Mutational analysis of a minibinder against a LysR substrate-binding domain

The target was a LysR substrate-binding domain-containing protein from Pseudomonadota. Its site comprised a largely hydrophobic helical face flanked by arginines, a neighbouring β-strand and surrounding loops. All structures and outcomes were obtained by computation, and none was tested by experiment.

Target sequence: MQVGEPSDPAVGAIKIGEVPRIVVAAPSLLADQPVPTQAADLATLPWLALRTYYRNEVALTHAQTGETCRLAIRPRVSTDSLYALRTACLMGLGACIGSAWLLDDDIAQGRLVRLAPQWQAAALPVYLGYPQAAFYPSRLLRFVAAMREAMPALIPR

Starting sequence of the 77-residue binder: MSTVDYILDFFRNDHDDPDVRPFTVIIPMDNFKRIVVRYGKDDDGDLIVIVDTRIRRNADDDDDDDYDVKRNTLKLN

Modelled complex:
Amino acid sequence: MQVGEPSDPAVGAIKIGEVPRIVVAAPSLLADQPVPTQAADLATLPWLALRTYYRNEVALTHAQTGETCRLAIRPRVSTDSLYALRTACLMGLGACIGSAWLLDDDIAQGRLVRLAPQWQAAALPVYLGYPQAAFYPSRLLRFVAAMREAMPALIPR
Amino acid sequence: MSTVDYILDFFRNDHDDPDVRPFTVIIPMDNFKRIVVRYGKDDDGDLIVIVDTRIRRNADDDDDDDYDVKRNTLKLN
């Protein structure tokens, strides 16, 4: 099993999947325009940057073909606050990129719409962390195995 | 089915294992969101599984009081 961070030897970690990062905007940003389907069309939108992940350039990959696209952006807002970014995005001030797992509910509830849905930014790895031990409970081992098998189906598209 | 629902179903359906040792699992989904699975006891002393979804307000914020938390629990009896 993969052990955890070097600075915490009491913690083990195992990768259980990846979550894609996706481009979203409020429907109000688009007004009556169709949802962009091509990565290059995103360059004409206002942008919001989350400095943890991107600043002046977004790199997108087509999920099926592997084609890459790099877009220069000039963010209207650049922040390290998730709440500021999400609030600005919900107000229709620009497009942004976030993990599909984080944005799942906003998309399901119609507050945000995914743009260029066949394109994604680099995925974030998902780890399962637990205390290191010489022997693990059998239920923990079965739980880890179950999560690794289920994660592709559980991650929103 | 949400990830939390899947986790609850796992524990709901896994009830014949003689190894009852508790454990804690943290699933950091990204820099802002994580799921914490652990054991606890309810007010009656019955063993429960607790599944918390925690969302940070800021990536650089180390203050645990700045989380939005949604808690789900399941009795294991």

In the starting model, the binder's first helix lay against the target helix bearing Arg139, Arg142 and Phe143, while its first strand ran alongside target Tyr127 to Gly129. Each variant was made by mutating the baseline, the best binder so far, and was compared with it.

With F23V+D30N+R57E, the binder was predicted to grip the target far less well, and no reliable pose emerged. Binder Phe23 had rested on target Pro137, Arg139 and Leu140, a surface that valine may be too short to cover. Binder Asp30 had hydrogen-bonded to target Ser99, whereas Arg57 was peripheral. The individual effects could not be separated.

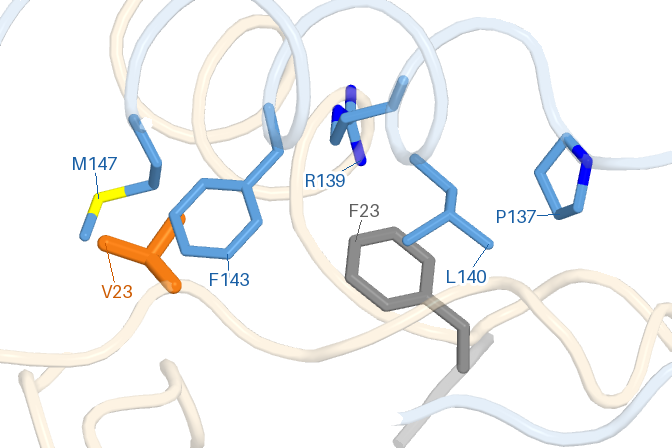
F23V on the baseline pose near target Pro137, Arg139 and Leu140, with the old side chain in gray, the new one in orange and target residues in blue. Throughout, dashed lines are the polar contacts of just the one model drawn; the description keeps to bonds found in a majority of the models.

Between the baseline and the F23M+N58T variant, the better predicted binder was the baseline, by a wide margin. Again the complex could not be modelled with confidence. Binder Asn58 had only grazed target Ser81, so suspicion fell on position 23, where flexible methionine may not replace a flat ring.

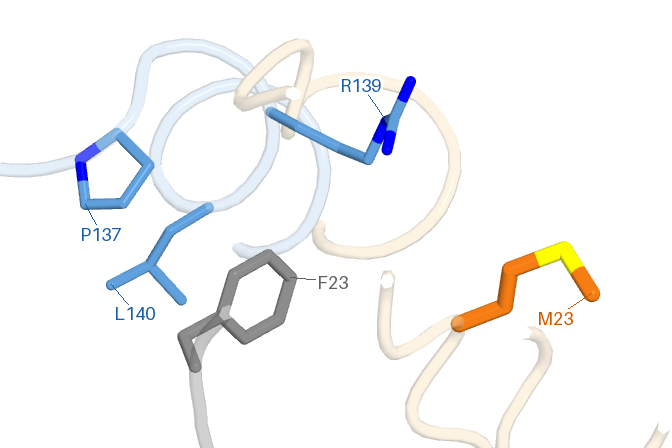
F23M on the baseline pose near target Pro137, Arg139 and Leu140.

The F10I+M29S+Y39F variant's predicted engagement with the target faded sharply, leaving no dependable pose. Binder Phe10 had spanned target Arg139, Arg142, Phe143 and Ala146, and binder Met29 had lain against target Trp101. Shrinking both plausibly cost hydrophobic packing. Binder Tyr39 had made little contact.

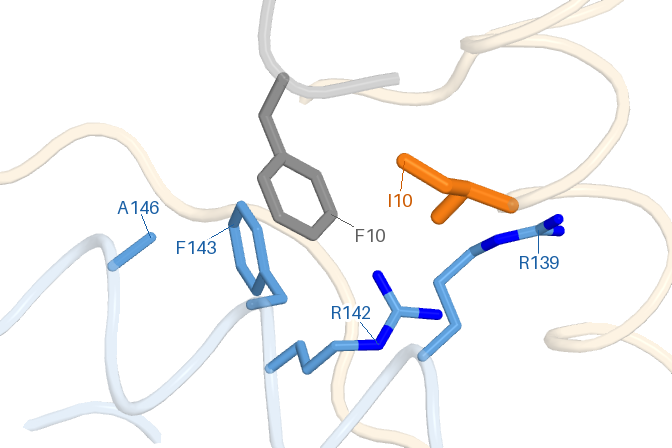
F10I on the baseline pose near target Arg139, Arg142, Phe143 and Ala146.

The D17S+K33E+I55M mutant was expected to bind less avidly than the baseline. Binder Ser17 retained a hydrogen bond to target Arg139 but lacked the aspartate's bond to Ser138 and salt bridge to Arg142. Binder Glu33 gave up the lysine's contacts with target Trp101 and Leu102. New contacts from binder Met55 to target Tyr83 and binder Asp16 to target Arg142 apparently did not compensate.

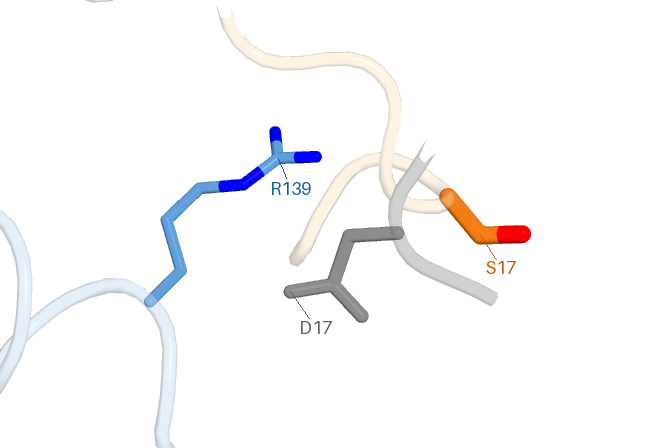
D17S near target Arg139, with the old binder laid onto the new pose.

When F11Y+F32V+K33H was introduced, predicted binding declined steeply and no credible pose remained. Binder Phe11 had packed against target Arg139 and Phe143, where an added hydroxyl might be hard to bury. The other mutations removed a ring from target Leu50 and Leu82 and a lysine from beside target Trp101. Any of these could have contributed.

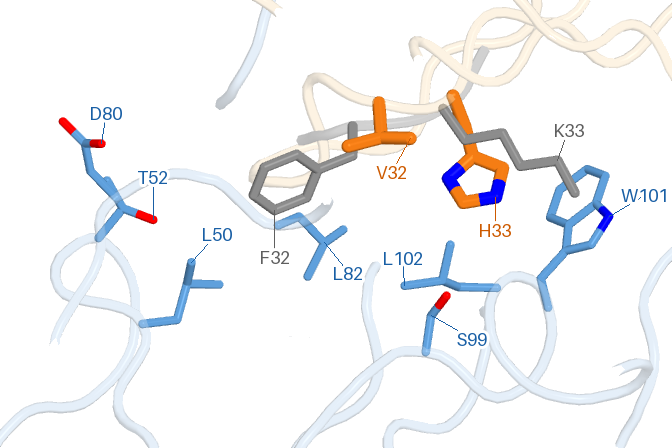
F32V+K33H near target Leu50, Leu82, Trp101 and Leu102.

With I7V+F10L+I27V, the modelled grip weakened and the pose shifted. Binder Val7 no longer reached target Met147, and binder Leu10 kept target Phe143 and Ala146 but lost both arginines. Binder Val27 gained a backbone bond to target Tyr127. The smaller side chains probably covered the target helix less fully.

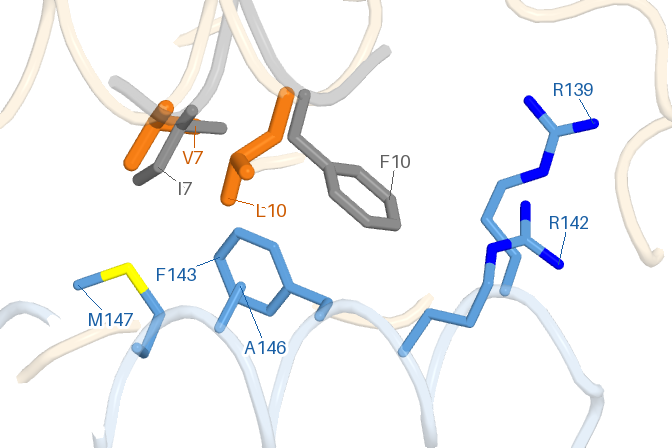
F10L+I7V near target Arg139, Arg142, Phe143, Ala146 and Met147.

Of the baseline and the F23Y+I26A variant, the baseline was predicted to bind far better, and the variant had no trustworthy pose. A hydroxyl at binder position 23 may fit poorly among target Pro137, Arg139 and Leu140. Alternatively, alanine, a weaker strand former than isoleucine, may have loosened the backbone pairing of binder position 26 with target Gly129.

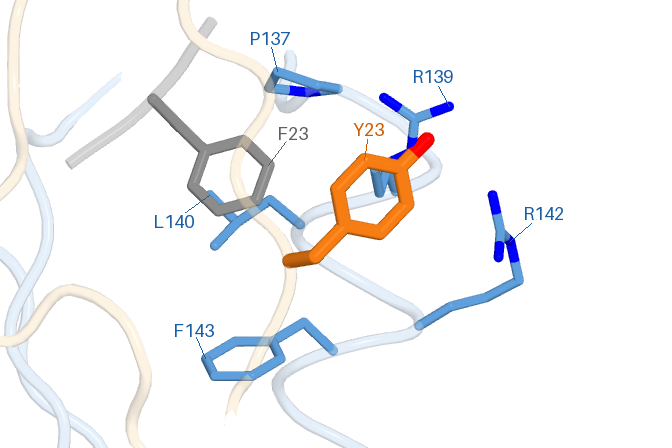
F23Y on the baseline pose near target Pro137, Arg139 and Leu140.

The Y6F+D17Y+P28A variant's engagement likely intensified, and it became the baseline. Binder Phe6 lost a hydrogen bond but still packed against target Ala146, Met147, Ala150 and Leu154, a nonpolar patch suited to a plain ring. Binder Tyr17 lay against target Arg142 without the former salt bridge. Binder Ala28 formed a backbone bond with target Tyr127, plausibly because alanine has the amide hydrogen that proline lacks. No mutation could be credited alone.

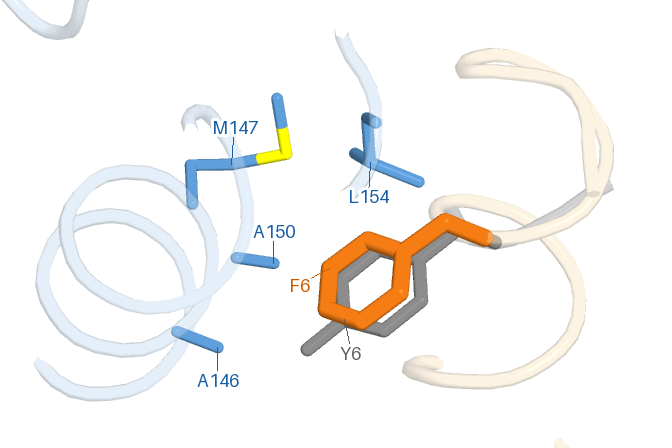
Y6F near target Ala146, Met147, Ala150 and Leu154.

The Y17F+I27Q mutant was expected to bind much less avidly than this baseline. Binder Phe17 moved from target Arg142 to Arg139, and binder Gln27 made a backbone bond to target Tyr127 but lost the isoleucine's packing on Leu128 and Met147. The pose shifted and the binder helix shed contacts, perhaps because a polar amide suited that hydrophobic spot poorly.

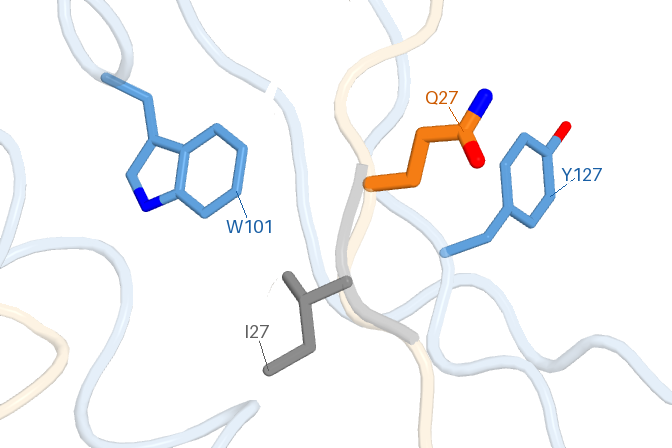
I27Q near target Trp101 and Tyr127, with the old binder laid onto the new pose.

When I7V+I35V was introduced, predicted binding held steady, and the baseline was retained. Binder Val7 still touched target Phe143, and binder Val35 still touched target Trp101. This tolerance suggested that the earlier decline with I7V owed more to F10L or I27V, although the baseline had since changed.

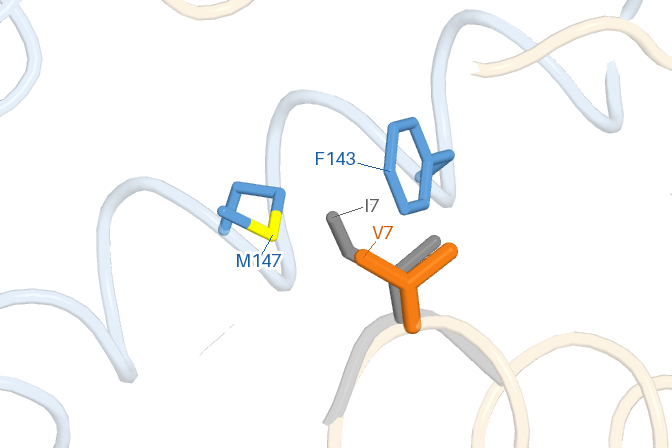
I7V near target Phe143 and Met147.

With F6Q+D19S+L76Y, the binder was predicted to grip less well. Binder Gln6 merely brushed the nonpolar patch that phenylalanine had covered, and binder Ser19 lost the hydrogen bond to target Ser138 and most contact with Pro137. A new bond from binder Tyr76 to target Arg139 seemed insufficient to offset these losses.

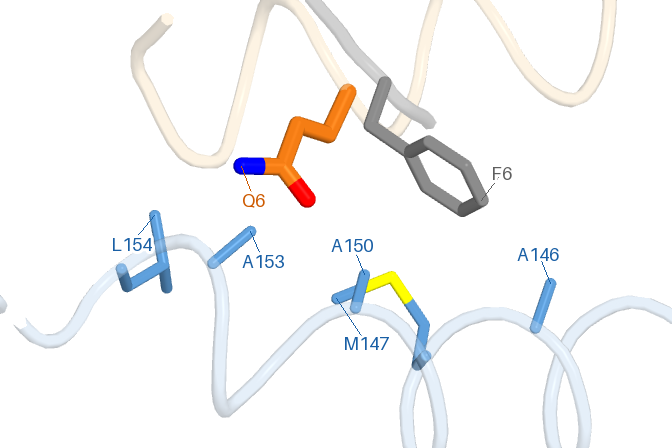
F6Q near target Ala146, Met147, Ala150 and Leu154.

Between the baseline and the I7L+D14E variant, the baseline was much the stronger predicted binder. Binder Leu7 still met target Phe143. However, Asp14 had bridged target Arg139 and Arg142, whereas Glu14 paired only with Arg142, and binder Phe10 and Asp19 also lost contacts. The longer acid may have disturbed the loop despite its unchanged charge.

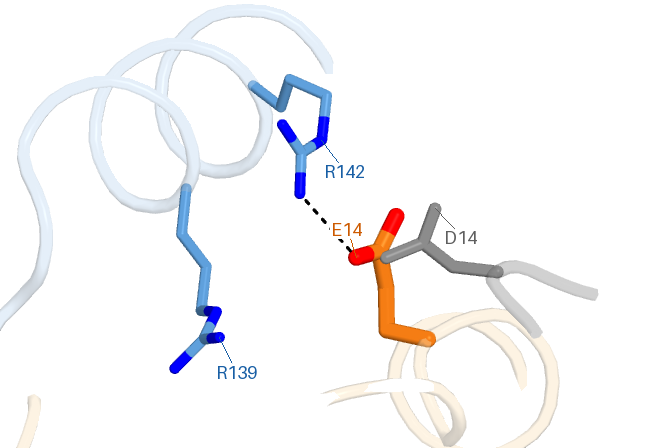
D14E near target Arg139 and Arg142.

The A28L+Y39W+L76P variant's engagement likely remained steady, and it was not carried forward. Binder Leu28 preserved the backbone bond to target Tyr127. Binder Trp39 lost the tyrosine's hydrogen bond to target Arg139 but packed against Arg139 and Leu140, and position 76 had contributed little. Binder Asp19 exchanged target Pro137 and Ser138 for Arg139, suggesting some freedom in this loop.

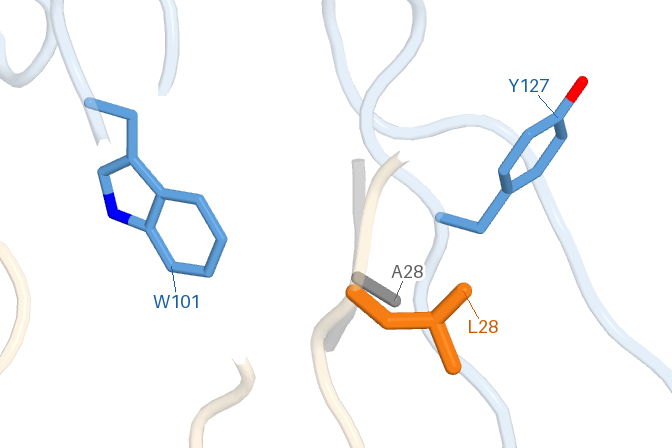
A28L near target Trp101 and Tyr127.

The F6V+F32W+I35H mutant was expected to bind less avidly than the baseline. Binder Val6 kept target Ala150 and Leu154 but not Ala146 or Met147, again suggesting that this patch needed a large nonpolar group. Binder Trp32 reached target Leu102 as well as Leu82, and binder His35 stayed on target Trp101.

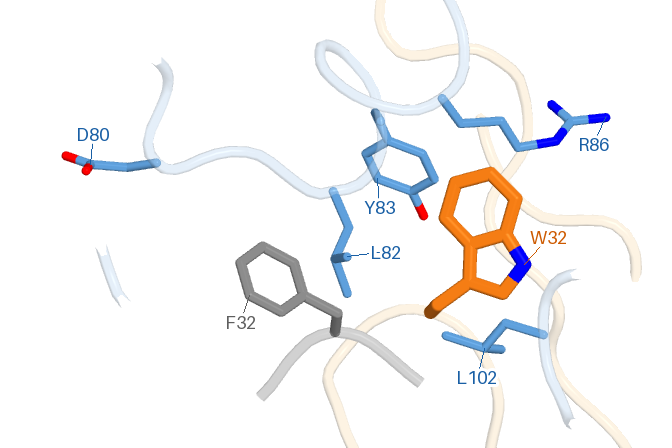
F32W near target Leu82, Tyr83 and Leu102.

When R21N+F32L+Y39A was introduced, predicted binding fell markedly. Binder Asn21 lost the arginine's contact with target Pro137, and binder Ala39 lost the tyrosine's packing and hydrogen bond to target Arg139. Binder Leu32 still touched target Leu82 and added Leu102, so the two truncations were the likelier cause.

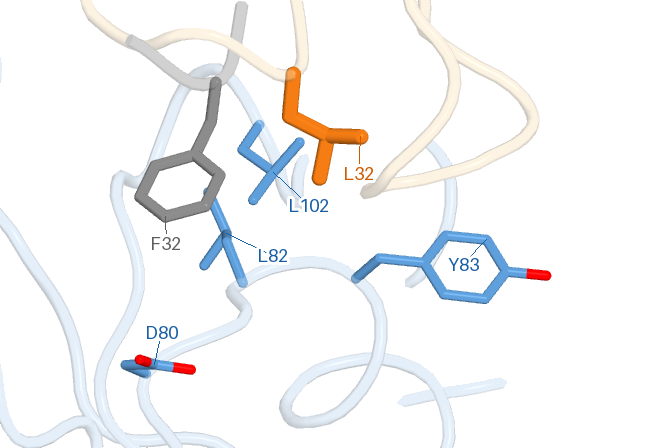
F32L near target Leu82, Tyr83 and Leu102.

With A28Y+D68N, the modelled grip improved, and this variant became the baseline. Binder Tyr28 kept the backbone bond to target Tyr127 and added packing against it. Nearby, binder Asp30 engaged target Trp101 and binder Asn31 met target Thr52, while binder Met29 and Lys33 lost some contacts. Position 68 only skimmed target Tyr83 before and after, so the new ring was the more plausible source of the gain, although it was not tested alone.

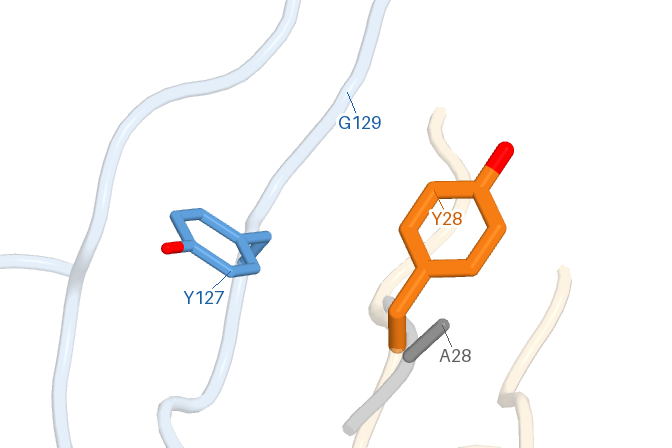
A28Y near target Tyr127 and Gly129.

Of this baseline and the F11Q+K33M+V37T variant, the baseline was predicted to bind far better, and the variant could not be placed reliably. Binder Phe11 and Val37 had both touched target Phe143, so polar replacements probably undermined that hydrophobic cluster. The effect of replacing binder Lys33, which had lain against target Trp101, was unresolved.

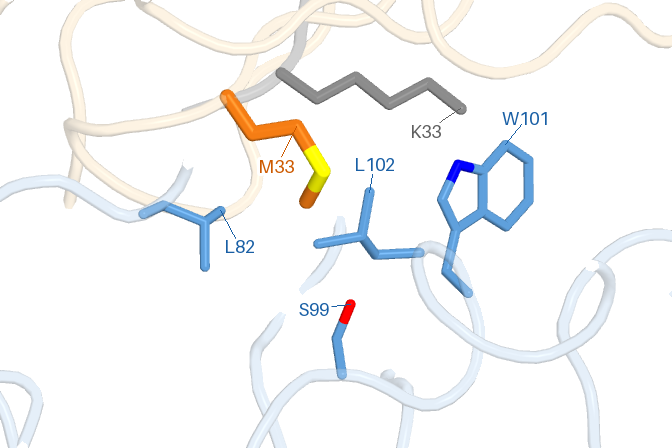
K33M near target Ser99, Trp101 and Leu102.

The best design overall carried Y6F+D17Y+P28Y+D68N. It had a confidently modelled interface and was predicted to bind far better than the starting binder.

Final sequence: MSTVDFILDFFRNDHDYPDVRPFTVIIYMDNFKRIVVRYGKDDDGDLIVIVDTRIRRNADDDDDDDYNVKRNTLKLN

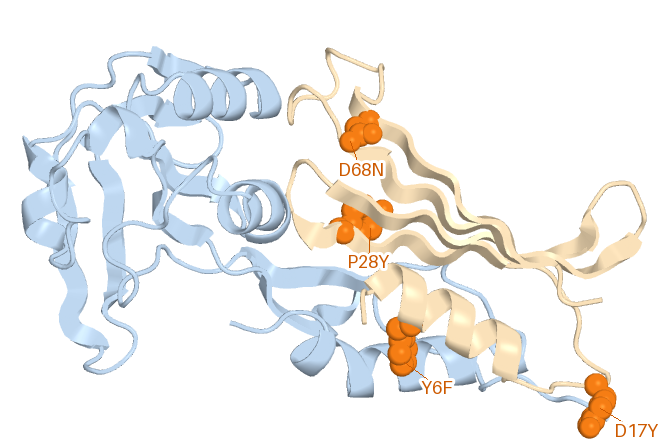
The final complex, with the target in pale blue, the binder in pale orange and side chains that differ from the start as orange spheres.

Overall, the predictions favored broad hydrophobic coverage of the target helix and its surroundings, with phenylalanine at binder positions 6, 10, 11 and 23, supported by nonpolar residues at 7, 27 and 37. Around target Pro137, Arg139 and Arg142, they favored a short acid at binder position 14, arginine at 21 and a large aromatic residue at 39. Along the target strand, they favored backbone pairing through binder positions 26 and 28, with tyrosine at 28 packing against target Tyr127. Valine was tolerated at binder positions 7 and 35. Because mutations were always combined, these assignments remained inferences, but the predictions argued against shrinking the phenylalanines, placing polar groups in the hydrophobic cluster, lengthening Asp14 or truncating Arg21 and Tyr39.